Interviewer: The target is a PAAR domain-containing protein from Paraburkholderia: MTTYYAIVDGDPISSGGNVHVLERDEWIEGPDGRERAVAYLGDQAYCEACKTWGVLVPHAGIARYLRTDHHKRGAQAVSGDGVICKCEPMPVVMAVYGRSESMDDIGDSARLLKAQTPSRDIYDERFTLTDREGNPLRNVRYRVRTGSNVLASGVTDSGGRTQRIVTNGSQALRLEVEH

The starting minibinder is: GKKLNKYFYFDLKKDEGFSYEDLQDYVNEKLEPIRPLLDIVKEVTLFINYKGETYVITIERRKLNQ

In silico complex, binder last:
Amino acid sequence: MTTYYAIVDGDPISSGGNVHVLERDEWIEGPDGRERAVAYLGDQAYCEACKTWGVLVPHAGIARYLRTDHHKRGAQAVSGDGVICKCEPMPVVMAVYGRSESMDDIGDSARLLKAQTPSRDIYDERFTLTDREGNPLRNVRYRVRTGSNVLASGVTDSGGRTQRIVTNGSQALRLEVEH
Amino acid sequence: GKKLNKYFYFDLKKDEGFSYEDLQDYVNEKLEPIRPLLDIVKEVTLFINYKGETYVITIERRKLNQ
Repeated sequence: MTTYYAIVDGDPISSGGNVHVLERDEWIEGPDGRERAVAYLGDQAYCEACKTWGVLVPHAGIARYLRTDHHKRGAQAVSGDGVICKCEPMPVVMAVYGRSESMDDIGDSARLLKAQTPSRDIYDERFTLTDREGNPLRNVRYRVRTGSNVLASGVTDSGGRTQRIVTNGSQALRLEVEH
Repeated sequence: GKKLNKYFYFDLKKDEGFSYEDLQDYVNEKLEPIRPLLDIVKEVTLFINYKGETYVITIERRKLNQ
């Protein structure tokens, strides 16, 4: 059994710095009596070590179905989730102020889901390229690769979109564009 | 189903000699750890500043099998 704790605004990350929750939809009262906003995957954290803003991503070993899902915010961040920044290894978030909320993963459900892995799910993916004003970047030549294998190439359409690429969800895709 | 969107901001602070290949490598290095998030949200948008220009890349994933 592994226990995972909620992450809130101000919680530290392992490389120095803190989580910053801008969209304040749910709150947890900490041991200091202060209410702090609950963090969700996609929220930001500032990494003091590399001096960059990072993004909270799944990294903790919690089973996906055990993550609290907010109708607006999506999946909740938990202790041990990662921060994408410049650091290697990737920093992790640590629960300090939201520990009154926890989720216990007893392993049975995770073992059942793991036995169905690798996933048989099939996806497609599409990239859209725009400038900062939202104008589509049309007629941009692109390639999408997995390793040395080119899966798709072409030029972006009037909406700045690539063709859709069928994936199994586990493939590492590399997008290359030419100017 | 509601469309769930997440936004990520990356600022490339590189000195002289920054090549277009370095931008491609940096963007793809940042995309790979984010890809598992596509299992949770439908769409991810990256804002990347490079040599005074801002590039916005949106990744949409659809599940094809039920």

Designer: Every structure and binding outcome here is a computational prediction, and none has been measured.

Interviewer: Relative to the starting design, would Y55L be expected to raise or lower binding?

Designer: Raise it, most likely, so this becomes the working design. On the binder's third strand, Tyr55 rests against target His179, whereas leucine just grazes target Thr130 and Leu137. The smaller side chain may fit more easily, though these light contacts hardly explain the gain.

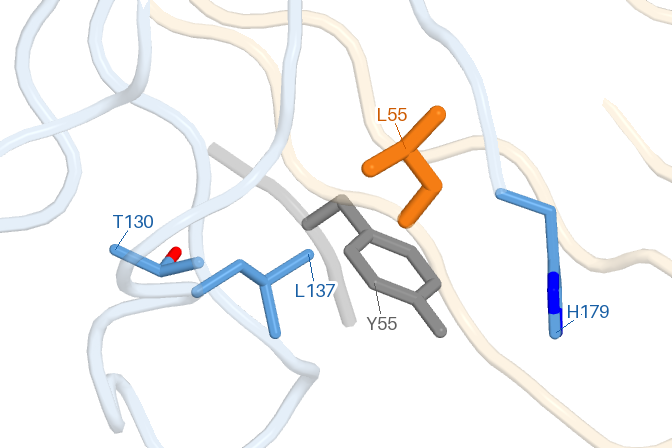
Y55L near target Thr130, Leu137 and His179, with the old side chain gray, the new one orange and target residues blue. Throughout, dashed lines are the polar contacts of just the one model drawn; the text counts only contacts that most of the models share.

Interviewer: Is the mutant with V56I and I59M predicted to be better, worse or the same?

Designer: Better, and both mutations carry forward. Position 56 keeps its backbone hydrogen bond to target Thr130, while the longer isoleucine reaches Asp131 and Arg132. Met59 lies against target Phe127, as isoleucine did. The binder also shifts, bringing its N-terminal end into contact, so neither mutation can take sole credit.

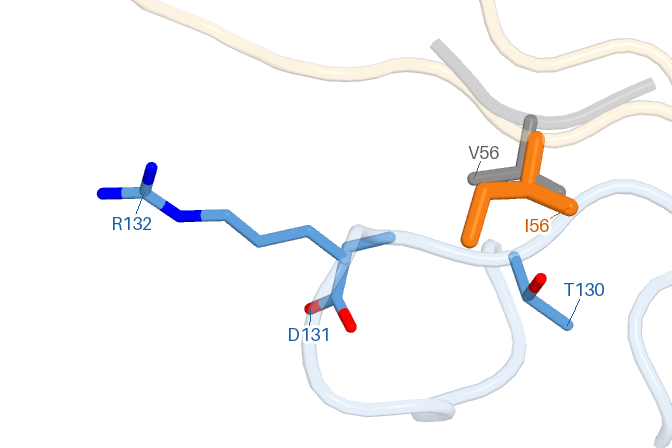
V56I beside target Thr130, Asp131 and Arg132, with the old binder overlaid on the new pose.

Interviewer: How would you characterise the impact of F8L, L12V and R61K on the bound state?

Designer: It is predicted to be about as stable, so the working design stays. In the first strand, position 8 trades target Asp69 for Val55, a more natural partner for leucine. Loop position 12 has no lasting contact either way, and Lys61 keeps arginine's target neighbours, Tyr123 and Glu125. Gains and losses may cancel as the binder moves.

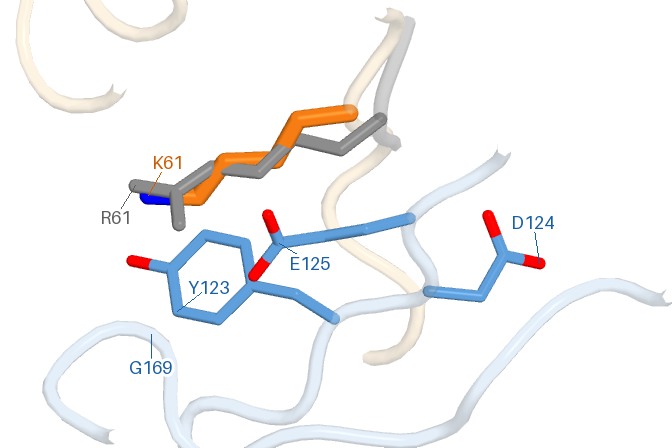
R61K near target Tyr123, Glu125 and Gly169, with the old binder overlaid on the new pose.

Interviewer: Would F10L, M59L and R61K be expected to raise or lower binding?

Designer: Lower it sharply, most likely. First-strand Phe10 touches target His71, but leucine finds no stable partner. Positions 59 and 61 keep their neighbours, while the binder shifts and loses the contacts of its Lys2, Leu4 and Lys6. Any of the mutations could be responsible.

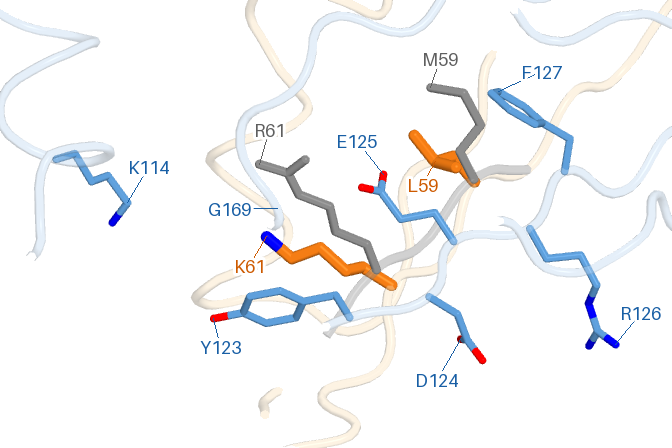
R61K and M59L near target Tyr123, Glu125 and Phe127.

Interviewer: Is R61K alone better, worse or the same?

Designer: Much worse, by prediction. Lysine retains the positive charge and still lies against target Tyr123 and Glu125, so local contacts don't explain it. The binder moves and sheds the same N-terminal contacts, suggesting that even a conservative swap can disturb this pose.

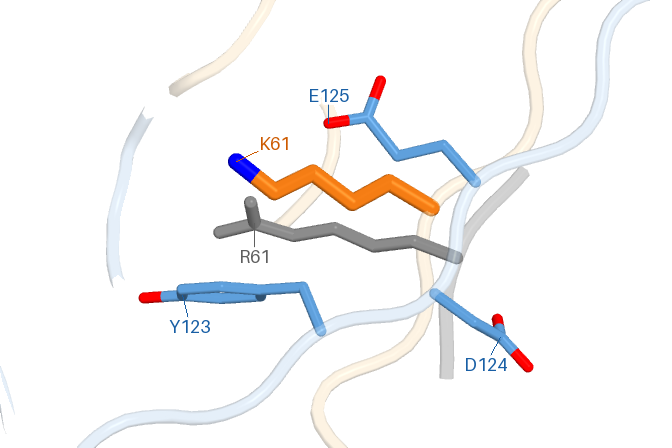
R61K beside target Tyr123, Asp124 and Glu125, with the old binder overlaid on the new pose.

Interviewer: What do Y9L, D11E and K63R do to the bound state?

Designer: They are predicted to destabilise it. Binder Tyr9 makes backbone hydrogen bonds to target Asp69 and His71 and another hydrogen bond to Glu101, and Leu9 keeps none. Glu11 reaches target Lys86, and Arg63 preserves the salt bridge to target Asp121. Losing the well-connected tyrosine is a plausible cause, though it isn't isolated.

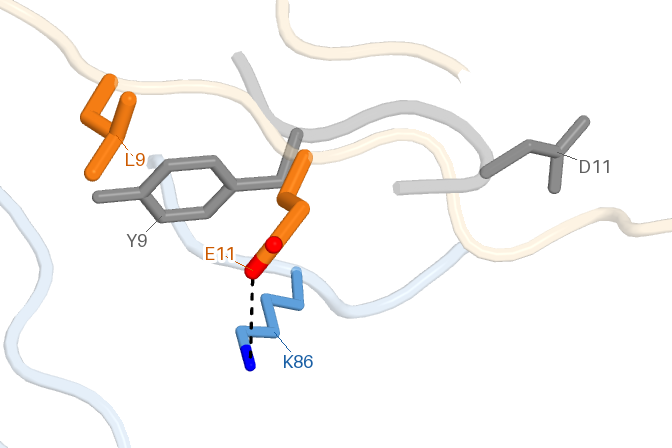
Y9L and D11E with target Lys86, the old binder overlaid on the new pose.

Interviewer: Would you expect F10Y to raise or lower binding?

Designer: Lower it, most likely. Tyrosine adds only a hydroxyl, yet the contact with target His71 disappears and the binder shifts. Leucine lost that contact too, so this pose may depend on phenylalanine's particular shape and nonpolar ring.

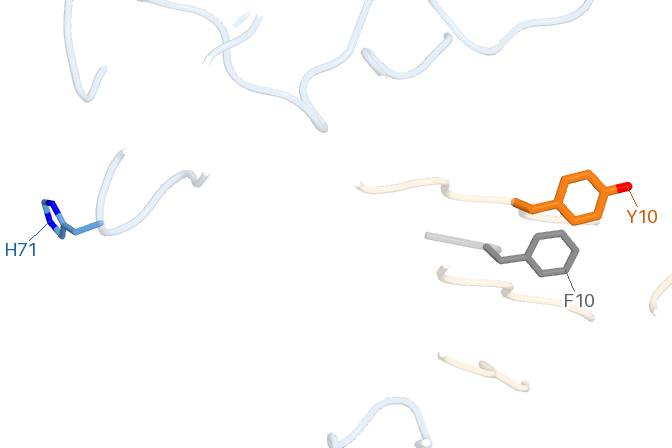
F10Y and target His71.

Interviewer: Is the F8L, P33A and M59L mutant better, worse or the same?

Designer: Better in the prediction, and it becomes the working design. Leu8 moves from target Asp69 to Val55, helix position 33 moves from target Tyr65 to Ile84, and Leu59 stays on target Phe127. The new hydrophobic pairings may help, as may removing a proline from the helix. The pose changes too, so the credit belongs to the set.

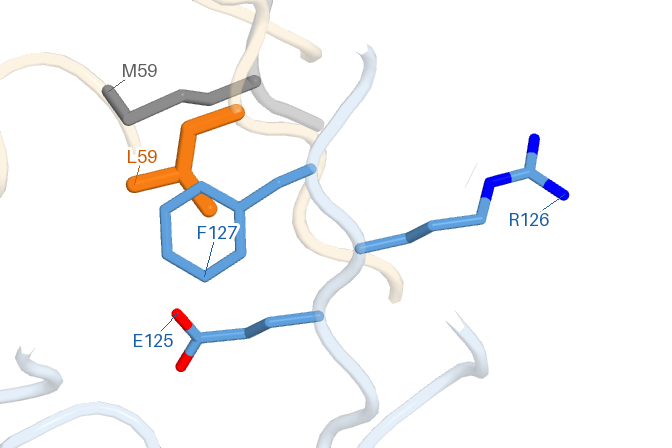
M59L beside target Glu125, Arg126 and Phe127, with the old binder overlaid on the new pose.

Interviewer: How do K3N, I56W and L64K affect the bound state?

Designer: The model has it destabilised. Near the binder's N-terminus, Asn3 gives up lysine's salt bridge to target Glu23. Trp56 adds contact with target Arg132, and Lys64, in the tail, gains a salt bridge to target Asp124. Those additions evidently don't offset whatever the combination costs.

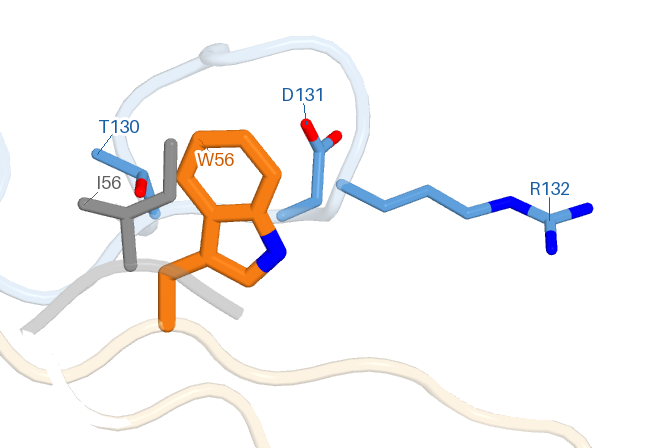
I56W beside target Thr130, Asp131 and Arg132.

Interviewer: Would R62E be expected to raise or lower binding?

Designer: Lower it greatly, most likely. Third-strand Arg62 forms a salt bridge with target Asp124, despite sitting near the target's positive Arg164. Glutamate keeps only the backbone hydrogen bond. I infer that pairing with Asp124 matters more than relieving the repulsion from Arg164.

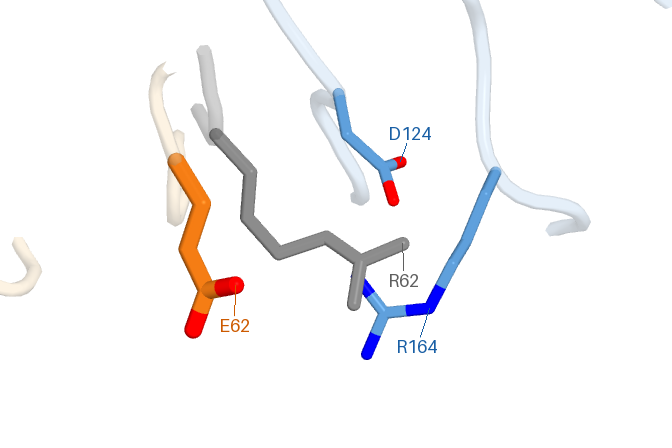
R62E with target Asp124 and Arg164.

Interviewer: Is the I56W and R61A mutant better, worse or the same?

Designer: Far worse, as modelled, with no reliable placement on the target. In the working design, Arg61 lies along target Tyr123 and Glu125 and hydrogen-bonds to the backbone of Gly169. Alanine lacks that reach. Since the earlier Trp56 mutant still docked, I suspect position 61.

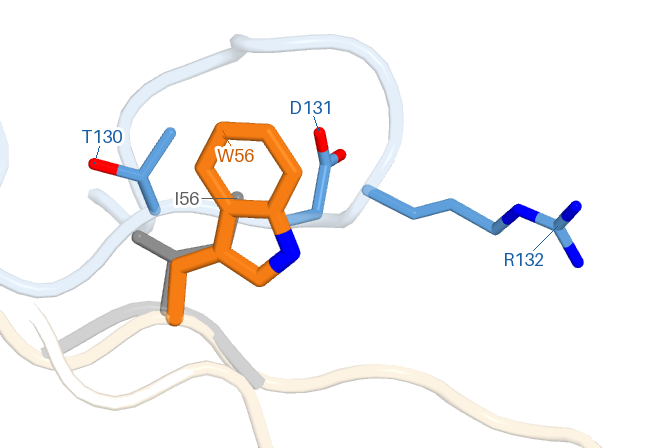
I56W near target Thr130, Asp131 and Arg132, with the mutant overlaid on the earlier pose.

Interviewer: What impact do G1V, I40L and R61I have on the bound state?

Designer: They are predicted to destabilise it severely, leaving no trustworthy pose. Beforehand, binder Gly1 bonds to the backbone of target His71, and helix residue Ile40 touches target Leu41. Isoleucine at 61 has neither arginine's charge nor its hydrogen-bonding tip, which may matter, though the other mutations could contribute.

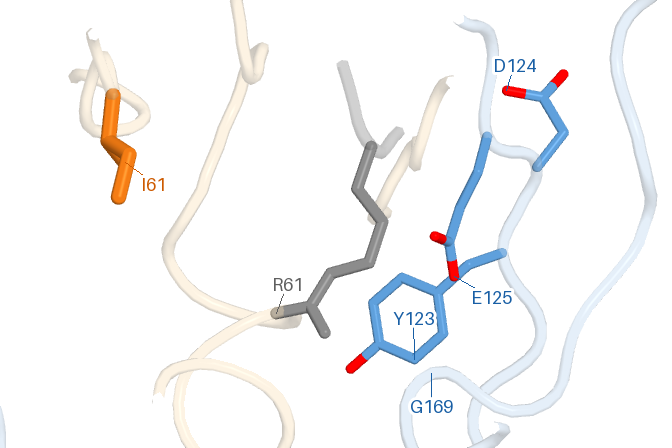
R61I near target Tyr123, Glu125 and Gly169, with the mutant overlaid on the earlier pose.

Interviewer: Would E32L, E53D and R61K be expected to raise or lower binding?

Designer: Raise it, most likely, and all three carry forward. In the helix, Leu32 replaces a charged side chain against the target's nonpolar Ala172, plausibly a better match. Third-strand Asp53 brushes target Arg132, where glutamate had no regular partner. Lys61 keeps the bond to target Gly169 and now packs against it too. R61K alone hurt an earlier design, so its effect seems to depend on context.

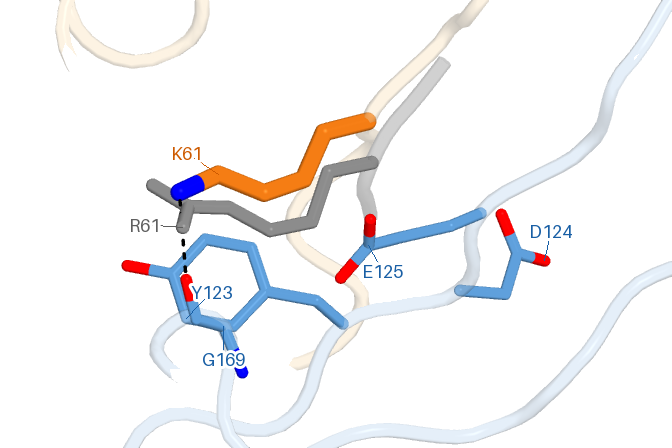
R61K beside target Tyr123, Glu125 and Gly169.

Interviewer: Is the I56R and L64K mutant better, worse or the same?

Designer: The prediction is much worse. Arg56 adds hydrogen bonds to the backbone of target Asp131 and Arg132. However, Lys64 loses leucine's backbone bond to target Ile122 and its packing along Ile122, Tyr123 and Asp124. A loosened tail may be responsible, although Lys64 stayed attached in an earlier mutant.

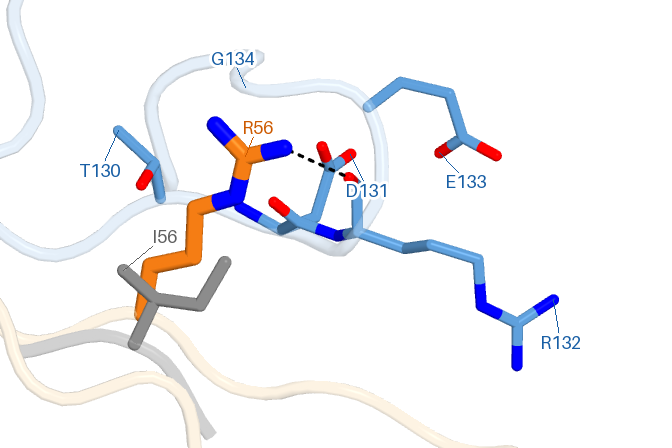
I56R beside target Thr130, Asp131 and Arg132.

Interviewer: How would you characterise the impact of D39P, I57E and E60S?

Designer: The modelled bound state is heavily destabilised, with no dependable pose. Position 39 had no regular target contact, but proline can disrupt its helix. Glu57 puts a charge where isoleucine met target Leu129, and Ser60 cannot replace glutamate's salt bridges to target Arg126 and Arg164. Each could do harm.

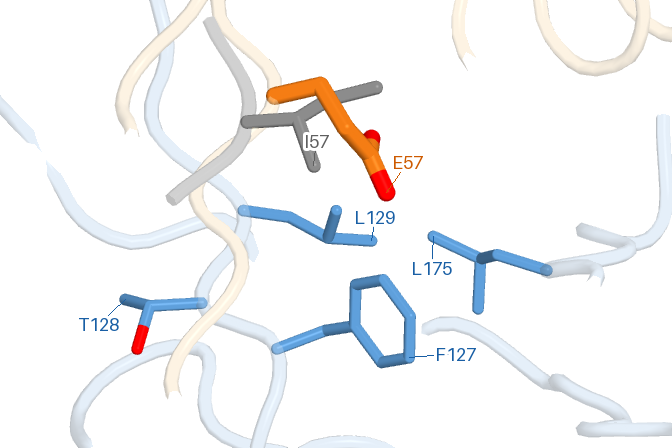
I57E near target Phe127, Leu129 and Leu175, with the mutant overlaid on the earlier pose.

Interviewer: Would D39Q and I56E be expected to raise or lower binding?

Designer: Lower it, most likely. Gln39 only skims target Arg64 and Ala75. Glu56 keeps its contacts with target Thr130 and adds a hydrogen bond, so the contacts don't explain the decline. Glutamate may suit a strand less well than isoleucine.

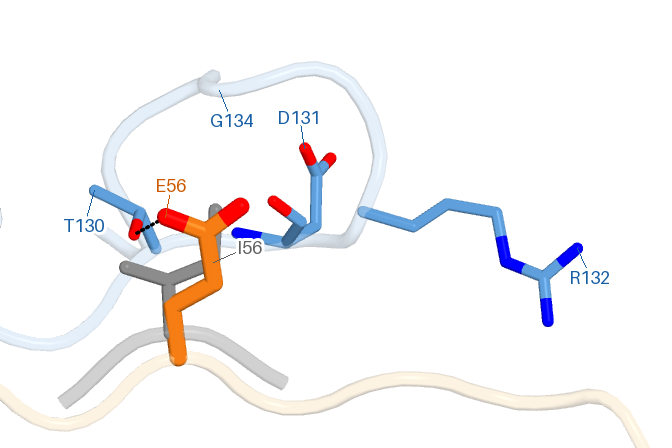
I56E beside target Thr130, Asp131 and Arg132.

Interviewer: Which design comes out best overall?

Designer: The one carrying F8L, E32L, P33A, E53D, Y55L, V56I, I59L and R61K, predicted to bind far better than the start: GKKLNKYLYFDLKKDEGFSYEDLQDYVNEKLLAIRPLLDIVKEVTLFINYKGDTLIITLEKRKLNQ

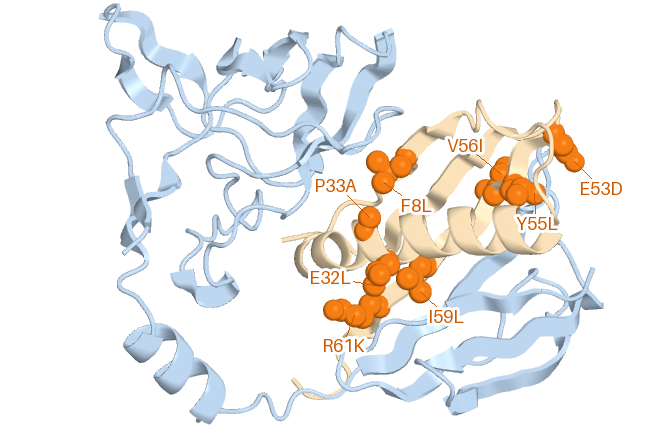
The final complex, with the target pale blue, the binder pale orange and side chains that differ from the start as orange spheres.

Interviewer: What does this target want from a binder?

Designer: The predictions favor a strand paired with target Ile122 to Thr130, through the backbone of binder positions 56, 58, 60, 62 and 64. They favor hydrophobic side chains at 57 and 59, against target Leu129 and Phe127, and at 64, along Ile122. Charges should be complementary: binder Glu60 with target Arg126 and Arg164, Arg62 with Asp124, and Lys63 with Asp121. Position 61 appears to want a long, positive side chain, with arginine or lysine preferred according to context.

Elsewhere, the best model places binder Leu8, Phe10 and Leu32 against target Val55, Ile84 and Ala172, with leucine at 55 and isoleucine at 56. The predictions argue against reversing the charge at 62 or replacing Phe10 with tyrosine. Less certainly, since they came in combinations, avoid short nonpolar residues at 61, bulky or charged ones at 56, and charges at 57 or 64.